# Mutating a nanobody against a DUF5615 domain-containing protein

Target, a bacterial DUF5615 domain-containing protein: MKLLFDENLSPKLPSRLADIFPNSLHVRDVDMKSTVDPIVWDYAKSNDLIIVSKDSDMHDLSLVFGNPPKVIWIRLGNCSTSQVERLLRRDFEAIDLFYQDKYLSLLALA

Starting nanobody, numbered sequentially along the chain: QVQLVESGGGLVQAEGSLRLSCLVSGDVSNIGFMGWYRQAPGKQREFVARIYSNGEIFYADSVRGRFTISKDNSKKTLYLQMGSLQPEDTAVYYCRLLSGRSYWGQGTQVTVSS

Predicted complex (target, then binder):
């Protein structure tokens, strides 16, 4: 499983989570500005990336585009990079099942 | 070839204790985590405990405070110390290692009698 982190999340998350999500990227790593951009959705689809964002517009965009790509929506509010990392480690089982499910397009984590 | 072998299961009375072991053999690199899972008859396999390479530990709510996960890197062994065992803890317990892909052990039976 590979993740693509939105601009509002730390660009250090791919390296901090490389032990369980190898080859993950941040939008900065691919010279993109935001996961609300349709170009980012096409990139994630073509590269088997799961979009990770705190932005509620991802929910609406996921409904419009469907999967692929799948979306993880982080609902922590104001949070540190370490809190995001811990959430993704805590909920690894839910993420793993979500990735394998062919119908679900969005997973909300809090 | 990576192999995981669980041991330490058995029959124990309620409120009893057991220690499970999982021996890792073969070449393993870039371990993400090791963990314990269990499957009771007629139920889906469920998460019990996980220890990440960064040392972070997570427990299922049903076992928090009763079970302790630990590892000994020199012996390539994962442990699960199970205390205050109850009949609902009866299951086959599986070891999992995540390293690029998941590896699973054969399981060890734990039976808790009332």

All structures and binding outcomes here were computed, not measured.

## 1. p.Glu56Trp

Glu56, in the nanobody's CDR2, formed a salt bridge with the target's Arg86. The variant with tryptophan here outperformed the starting design in silico and became the best design so far. Trp56 lay against target residues Glu85, Arg86 and Arg89. Their long side chains probably offered the broad indole ring enough surface to outweigh the lost charge pair.

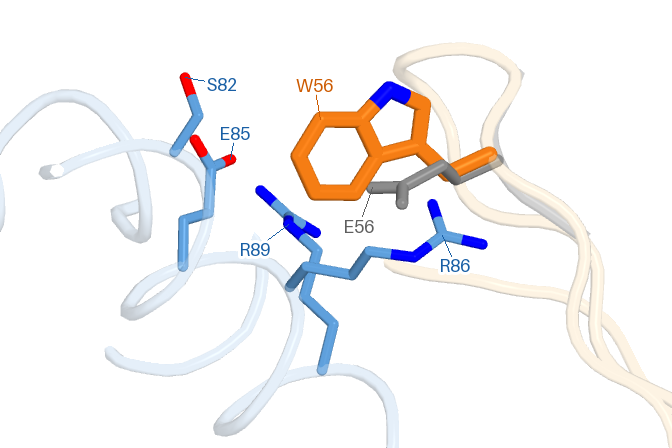
Close-up of p.Glu56Trp, with the old side chain in gray, the new one in orange, and target residues Ser82, Glu85, Arg86 and Arg89 in blue. Each close-up shows one of several predicted models, with close polar atoms joined by dashes; the text follows the consensus of the predictions, so the two can differ.

## 2. p.Arg50Ser

Arg50 of CDR2 hydrogen-bonded to the backbone of target Arg89 and paired with target Glu93. Serine was predicted to diminish binding sharply and was dropped. No reliable pose emerged; presumably this short, neutral side chain could replace neither interaction.

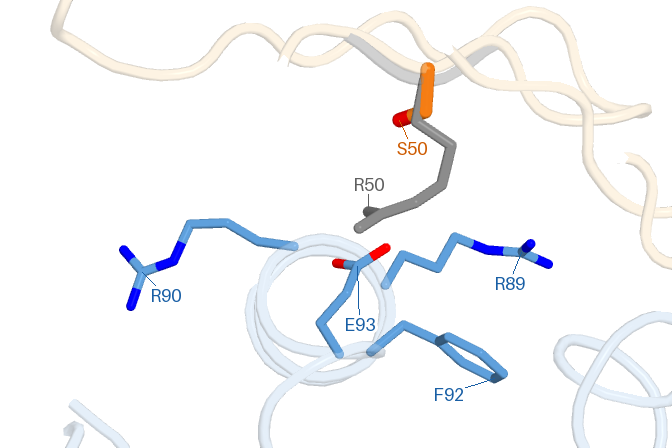
p.Arg50Ser overlaid on the earlier pose, near target Arg89 and Glu93.

## 3. p.Arg50Asn

Asparagine was tried next in place of Arg50, the partner of the target's Glu93 and Arg89 backbone. This variant was far inferior by the score, and its placement was uncertain. An amide can donate hydrogen bonds, but arginine's reach and charge were probably needed too.

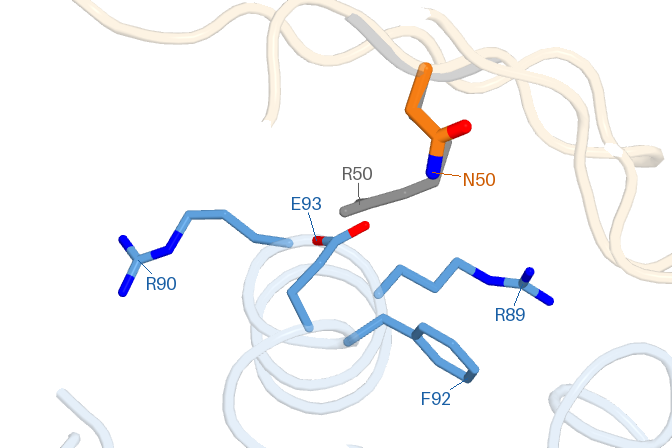
p.Arg50Asn overlaid on the earlier pose, near target Arg89 and Glu93.

## 4. p.Phe58Tyr

Phe58 of CDR2 rested against target Arg86, Arg89 and Arg90. Adding a hydroxyl to its ring was predicted to destabilize the complex, so phenylalanine stayed. Tyr58 still touched Arg89 and Arg90 but lost Arg86, perhaps because the hydroxyl shifted the ring.

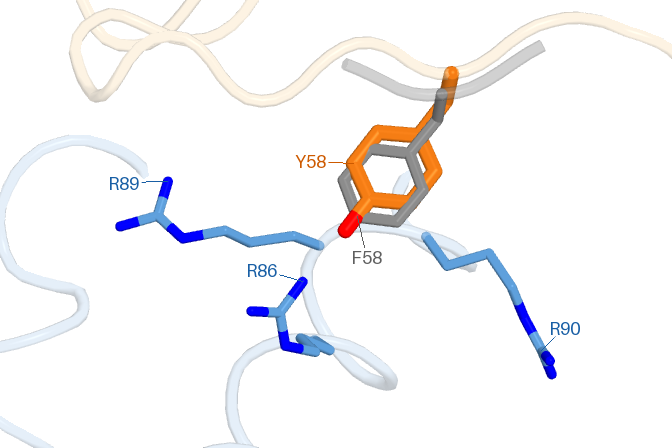
p.Phe58Tyr beside target Arg86, Arg89 and Arg90.

## 5. p.Phe58Ser

Serine replaced the Phe58 ring that met the target's Arg86, Arg89 and Arg90. The variant heavily underperformed the best design so far in silico, with no dependable binding geometry. Aromatic faces pack well against arginine, and serine likely left that surface uncovered.

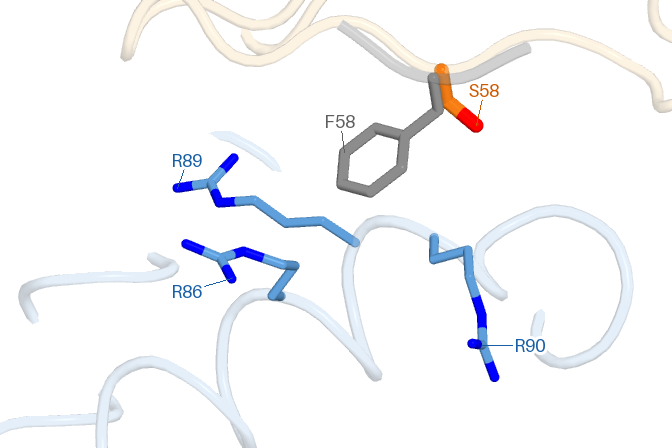
p.Phe58Ser with target Arg86, Arg89 and Arg90.

## 6. p.Trp56Tyr

Trp56, which covered target Glu85, Arg86 and Arg89, was exchanged for a smaller aromatic residue. A large loss of binding was predicted, and tryptophan was retained. The complex could not be modelled with confidence, suggesting that aromaticity alone was insufficient and that the indole's size or shape mattered.

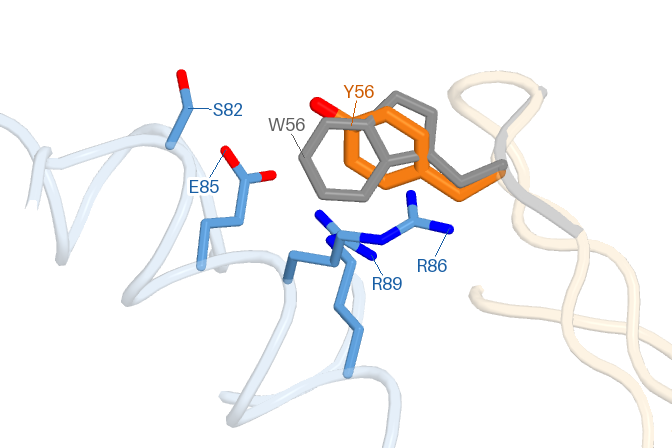
p.Trp56Tyr overlaid on the earlier pose, near target Glu85, Arg86 and Arg89.

## 7. p.Gly32Arg

Gly32 in CDR1 only grazed target Asp19 and Ile20. Arginine here was predicted to destabilize the complex severely and was not kept. No trustworthy pose resulted. Despite the nearby acidic Asp19, the site may have lacked room, or the loop may have needed glycine's flexibility.

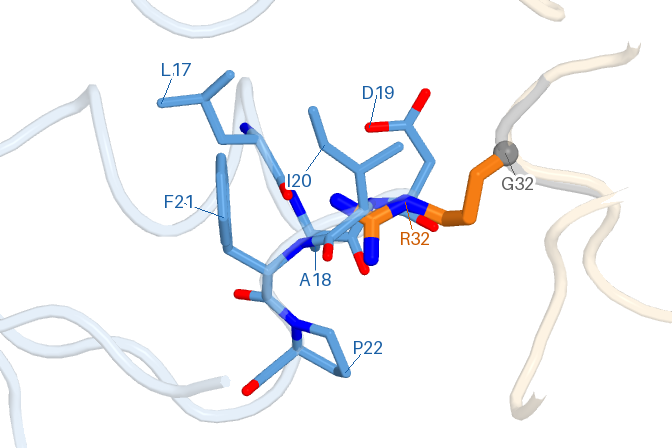
p.Gly32Arg overlaid on the earlier pose, near target Asp19 and Ile20.

## 8. p.Trp56Asp

This mutation put an acid back at position 56, where tryptophan contacted target Glu85, Arg86 and Arg89. By the score, it was far inferior to the best design so far. Asp56 formed a salt bridge with Arg86, and the nanobody's Asn54 gained contact with Arg89, but these apparently could not make up for the indole's packing.

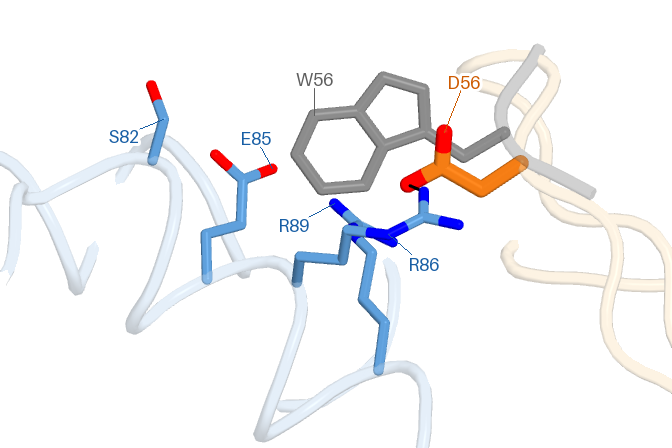
p.Trp56Asp beside target Glu85, Arg86 and Arg89.

## 9. p.Phe58Ile

Phe58, lying against target Arg86, Arg89 and Arg90, was changed to isoleucine. The variant underperformed by a wide margin in silico and had no well-defined pose. Isoleucine is hydrophobic but branched, so the flat ring probably contributed more than hydrophobicity alone.

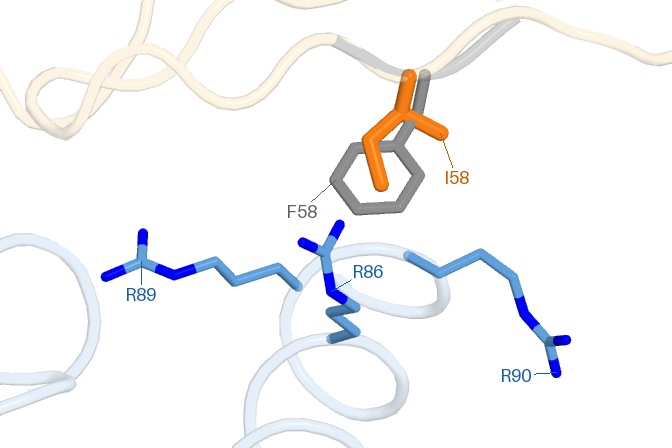
p.Phe58Ile with target Arg86, Arg89 and Arg90.

## 10. p.Phe58Gln

Glutamine was substituted for Phe58 next to the same target arginines. Predicted binding diminished greatly, and phenylalanine again stayed. The binding mode was unresolved; a flexible, polar side chain seemed a poor substitute for a rigid aromatic face.

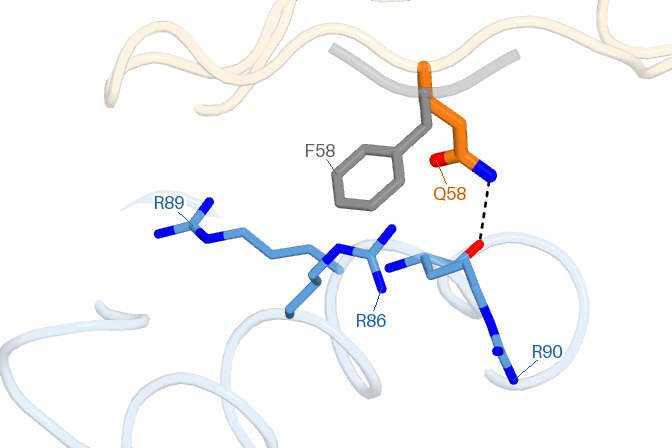
p.Phe58Gln with target Arg86, Arg89 and Arg90.

## 11. p.Arg96Gly

The nanobody's Arg96, in CDR3, formed a salt bridge with target Glu93. Removing its side chain was predicted to destabilize the complex strongly, and the mutation was discarded. No credible pose was found. Glycine removed a positive charge facing an acidic patch and may also have loosened the loop.

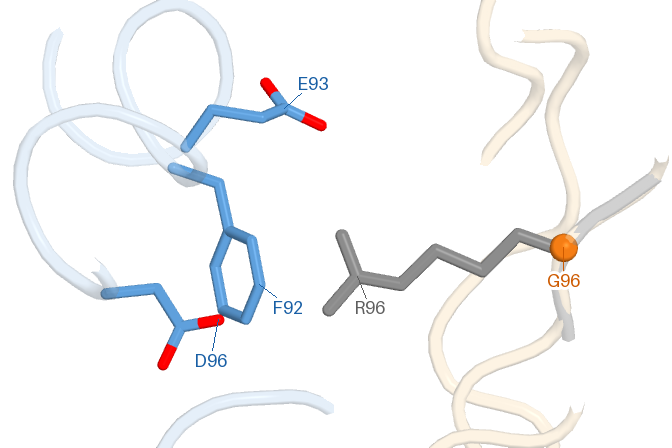
p.Arg96Gly overlaid on the earlier pose, near target Phe92, Glu93 and Asp96.

## 12. p.Trp56Ile

Isoleucine took the place of Trp56, which spanned target Glu85, Arg86 and Arg89. The best design so far remained far superior by the score. Ile56 merely brushed Arg86 and Arg89, probably being too compact to cover the patch.

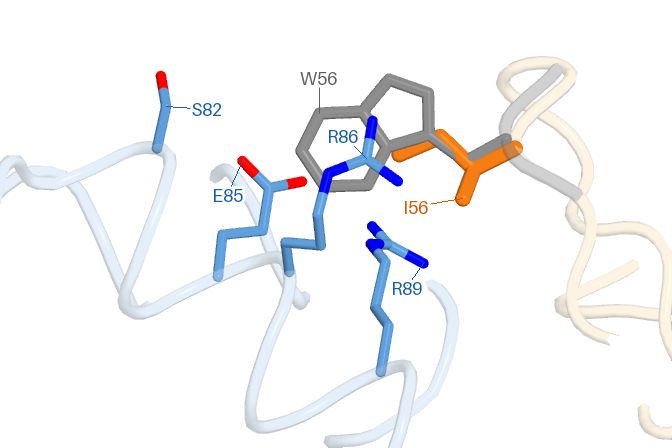
p.Trp56Ile beside target Glu85, Arg86 and Arg89.

## 13. p.Arg96Leu

The nanobody's Arg96, paired with target Glu93, was replaced by leucine. This variant underperformed badly in silico and could not be placed reliably. Since leucine kept some bulk yet fared poorly like glycine, arginine's charge and reach were the likely requirement.

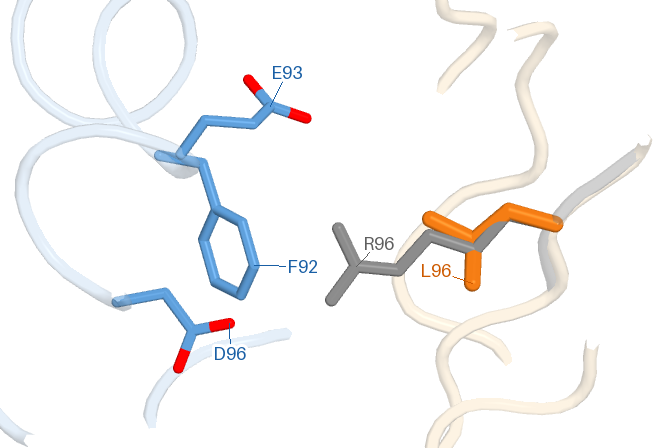
p.Arg96Leu overlaid on the earlier pose, near target Phe92, Glu93 and Asp96.

## 14. p.Tyr52Asp

Tyr52 of CDR2 touched target Ile20 and Arg89 and hydrogen-bonded to the Arg89 backbone. Aspartate was predicted to boost binding greatly, and this variant, which also carried Trp56, became the best design so far.

Asp52 gave up Ile20 and the backbone bond, but stayed against Arg89 and formed a salt bridge with it. The nanobody's Ser53 gained packing with target Asp19, and its Asn54 with Arg89. Meanwhile, its Phe58 lost target Arg86, and its Arg96 lost the salt bridge to target Glu93. The new charge pair, perhaps with a closer fit of CDR2, apparently outweighed these losses.

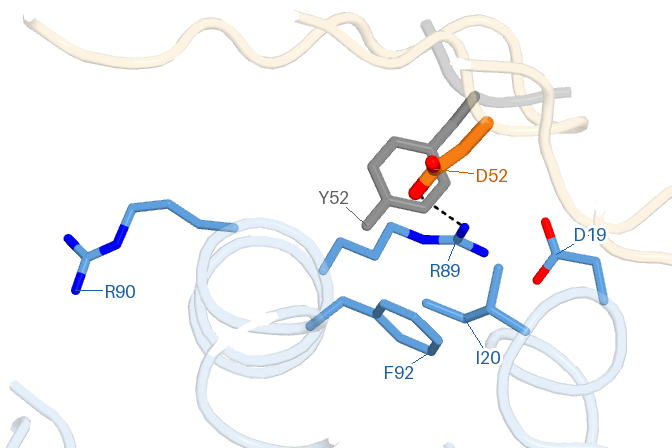
p.Tyr52Asp with target Asp19, Ile20 and Arg89.

## 15. p.Trp56Val

With Asp52 in place, Trp56 still lay across target Glu85, Arg86 and Arg89. Valine was predicted to diminish binding steeply and was set aside. Val56 made only glancing contact with Arg86, and the nanobody's Asp52 and Asn54 lost their packing against Arg89. The indole may therefore have helped seat its neighbors as well.

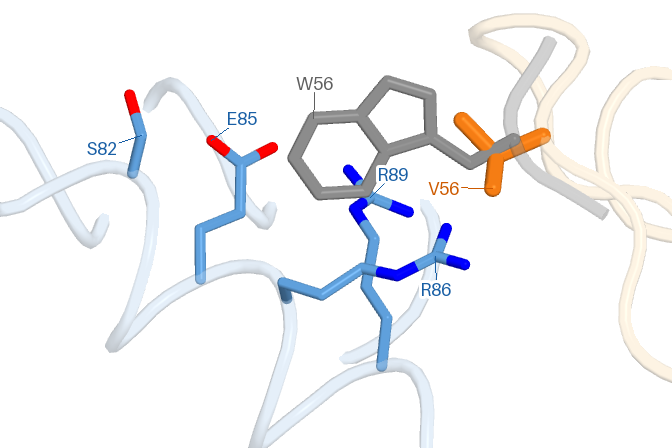
p.Trp56Val beside target Glu85, Arg86 and Arg89.

## 16. p.Trp56Arg

Arginine was introduced where Trp56 met target Glu85, Arg86 and Arg89. The result was much inferior by the score, with no convincing pose. Although arginine could in principle pair with Glu85, it lacked the broad ring and may have been repelled by the target's arginines.

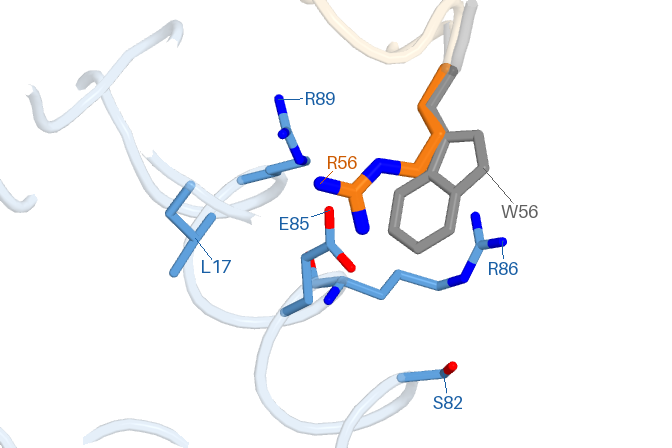
p.Trp56Arg overlaid on the earlier pose, near target Glu85, Arg86 and Arg89.

## 17. p.Phe58Asp

Phe58, now contacting target Arg89 and Arg90, was changed to aspartate. The mutation was predicted to destabilize the complex greatly and was not adopted. The pose was uncertain, but as with the other nonaromatic replacements, losing the ring was the likely cause, even with a complementary charge.

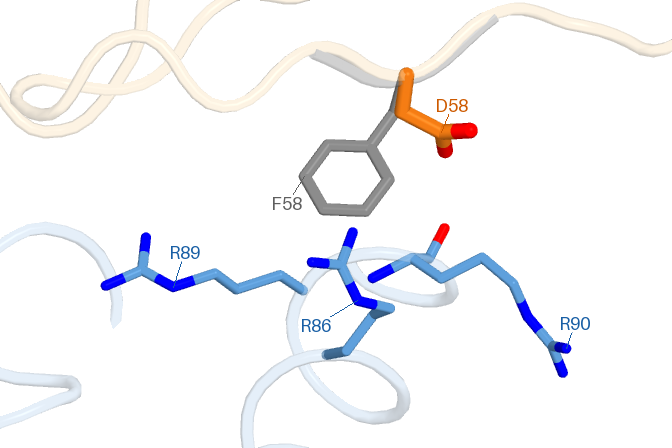
p.Phe58Asp overlaid on the earlier pose, near target Arg86, Arg89 and Arg90.

## The resulting design

The best design overall was p.Tyr52Asp/p.Glu56Trp, which far outperformed the starting nanobody in silico and had a confidently predicted interface.

Its sequence: QVQLVESGGGLVQAEGSLRLSCLVSGDVSNIGFMGWYRQAPGKQREFVARIDSNGWIFYADSVRGRFTISKDNSKKTLYLQMGSLQPEDTAVYYCRLLSGRSYWGQGTQVTVSS

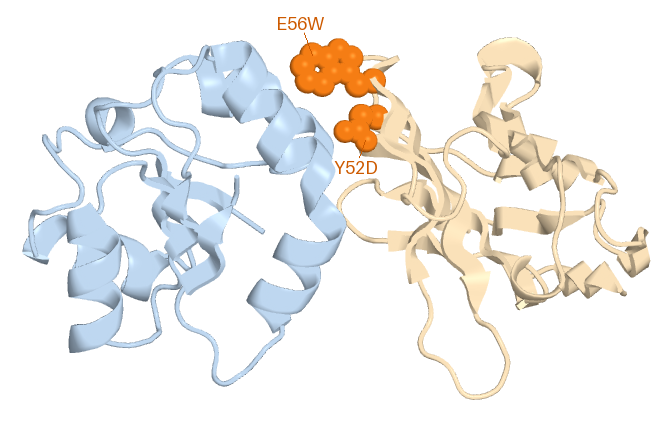
The whole final complex, with the target in pale blue, the nanobody in pale orange, and side chains that differ from the start as orange spheres.

## What the predictions favored

The modelled interface centered on the target's helical stretch from Glu85 to Asp96. Around target Arg89, the predictions favored a combination of rings and charge from CDR2: tryptophan at 56 over Glu85, Arg86 and Arg89, phenylalanine at 58 against Arg89 and Arg90, and aspartate at 52 in a salt bridge with Arg89. For the target's acidic residues, they favored arginines at nanobody positions 50 and 96, which in the final design paired with Glu93 and Asp96, respectively.

Other contacts were never tested by mutation. The nanobody's Phe33 and Leu98 met target Phe92, with Leu98 also touching Ile20, and framework residues Tyr37 and Phe47 met target Glu93. The nanobody's Ser53 and Asn54 hydrogen-bonded to target Asp19 and Glu85, respectively.

The predictions argued against shorter, neutral residues at nanobody positions 50 and 96, arginine in place of Gly32, and every tested replacement of Trp56 or Phe58, even tyrosine. Opposite charge alone was not enough on this arginine-rich surface: aspartate was favored at 52 but strongly disfavored at 56 and 58, where the fit of a particular ring appeared to matter more.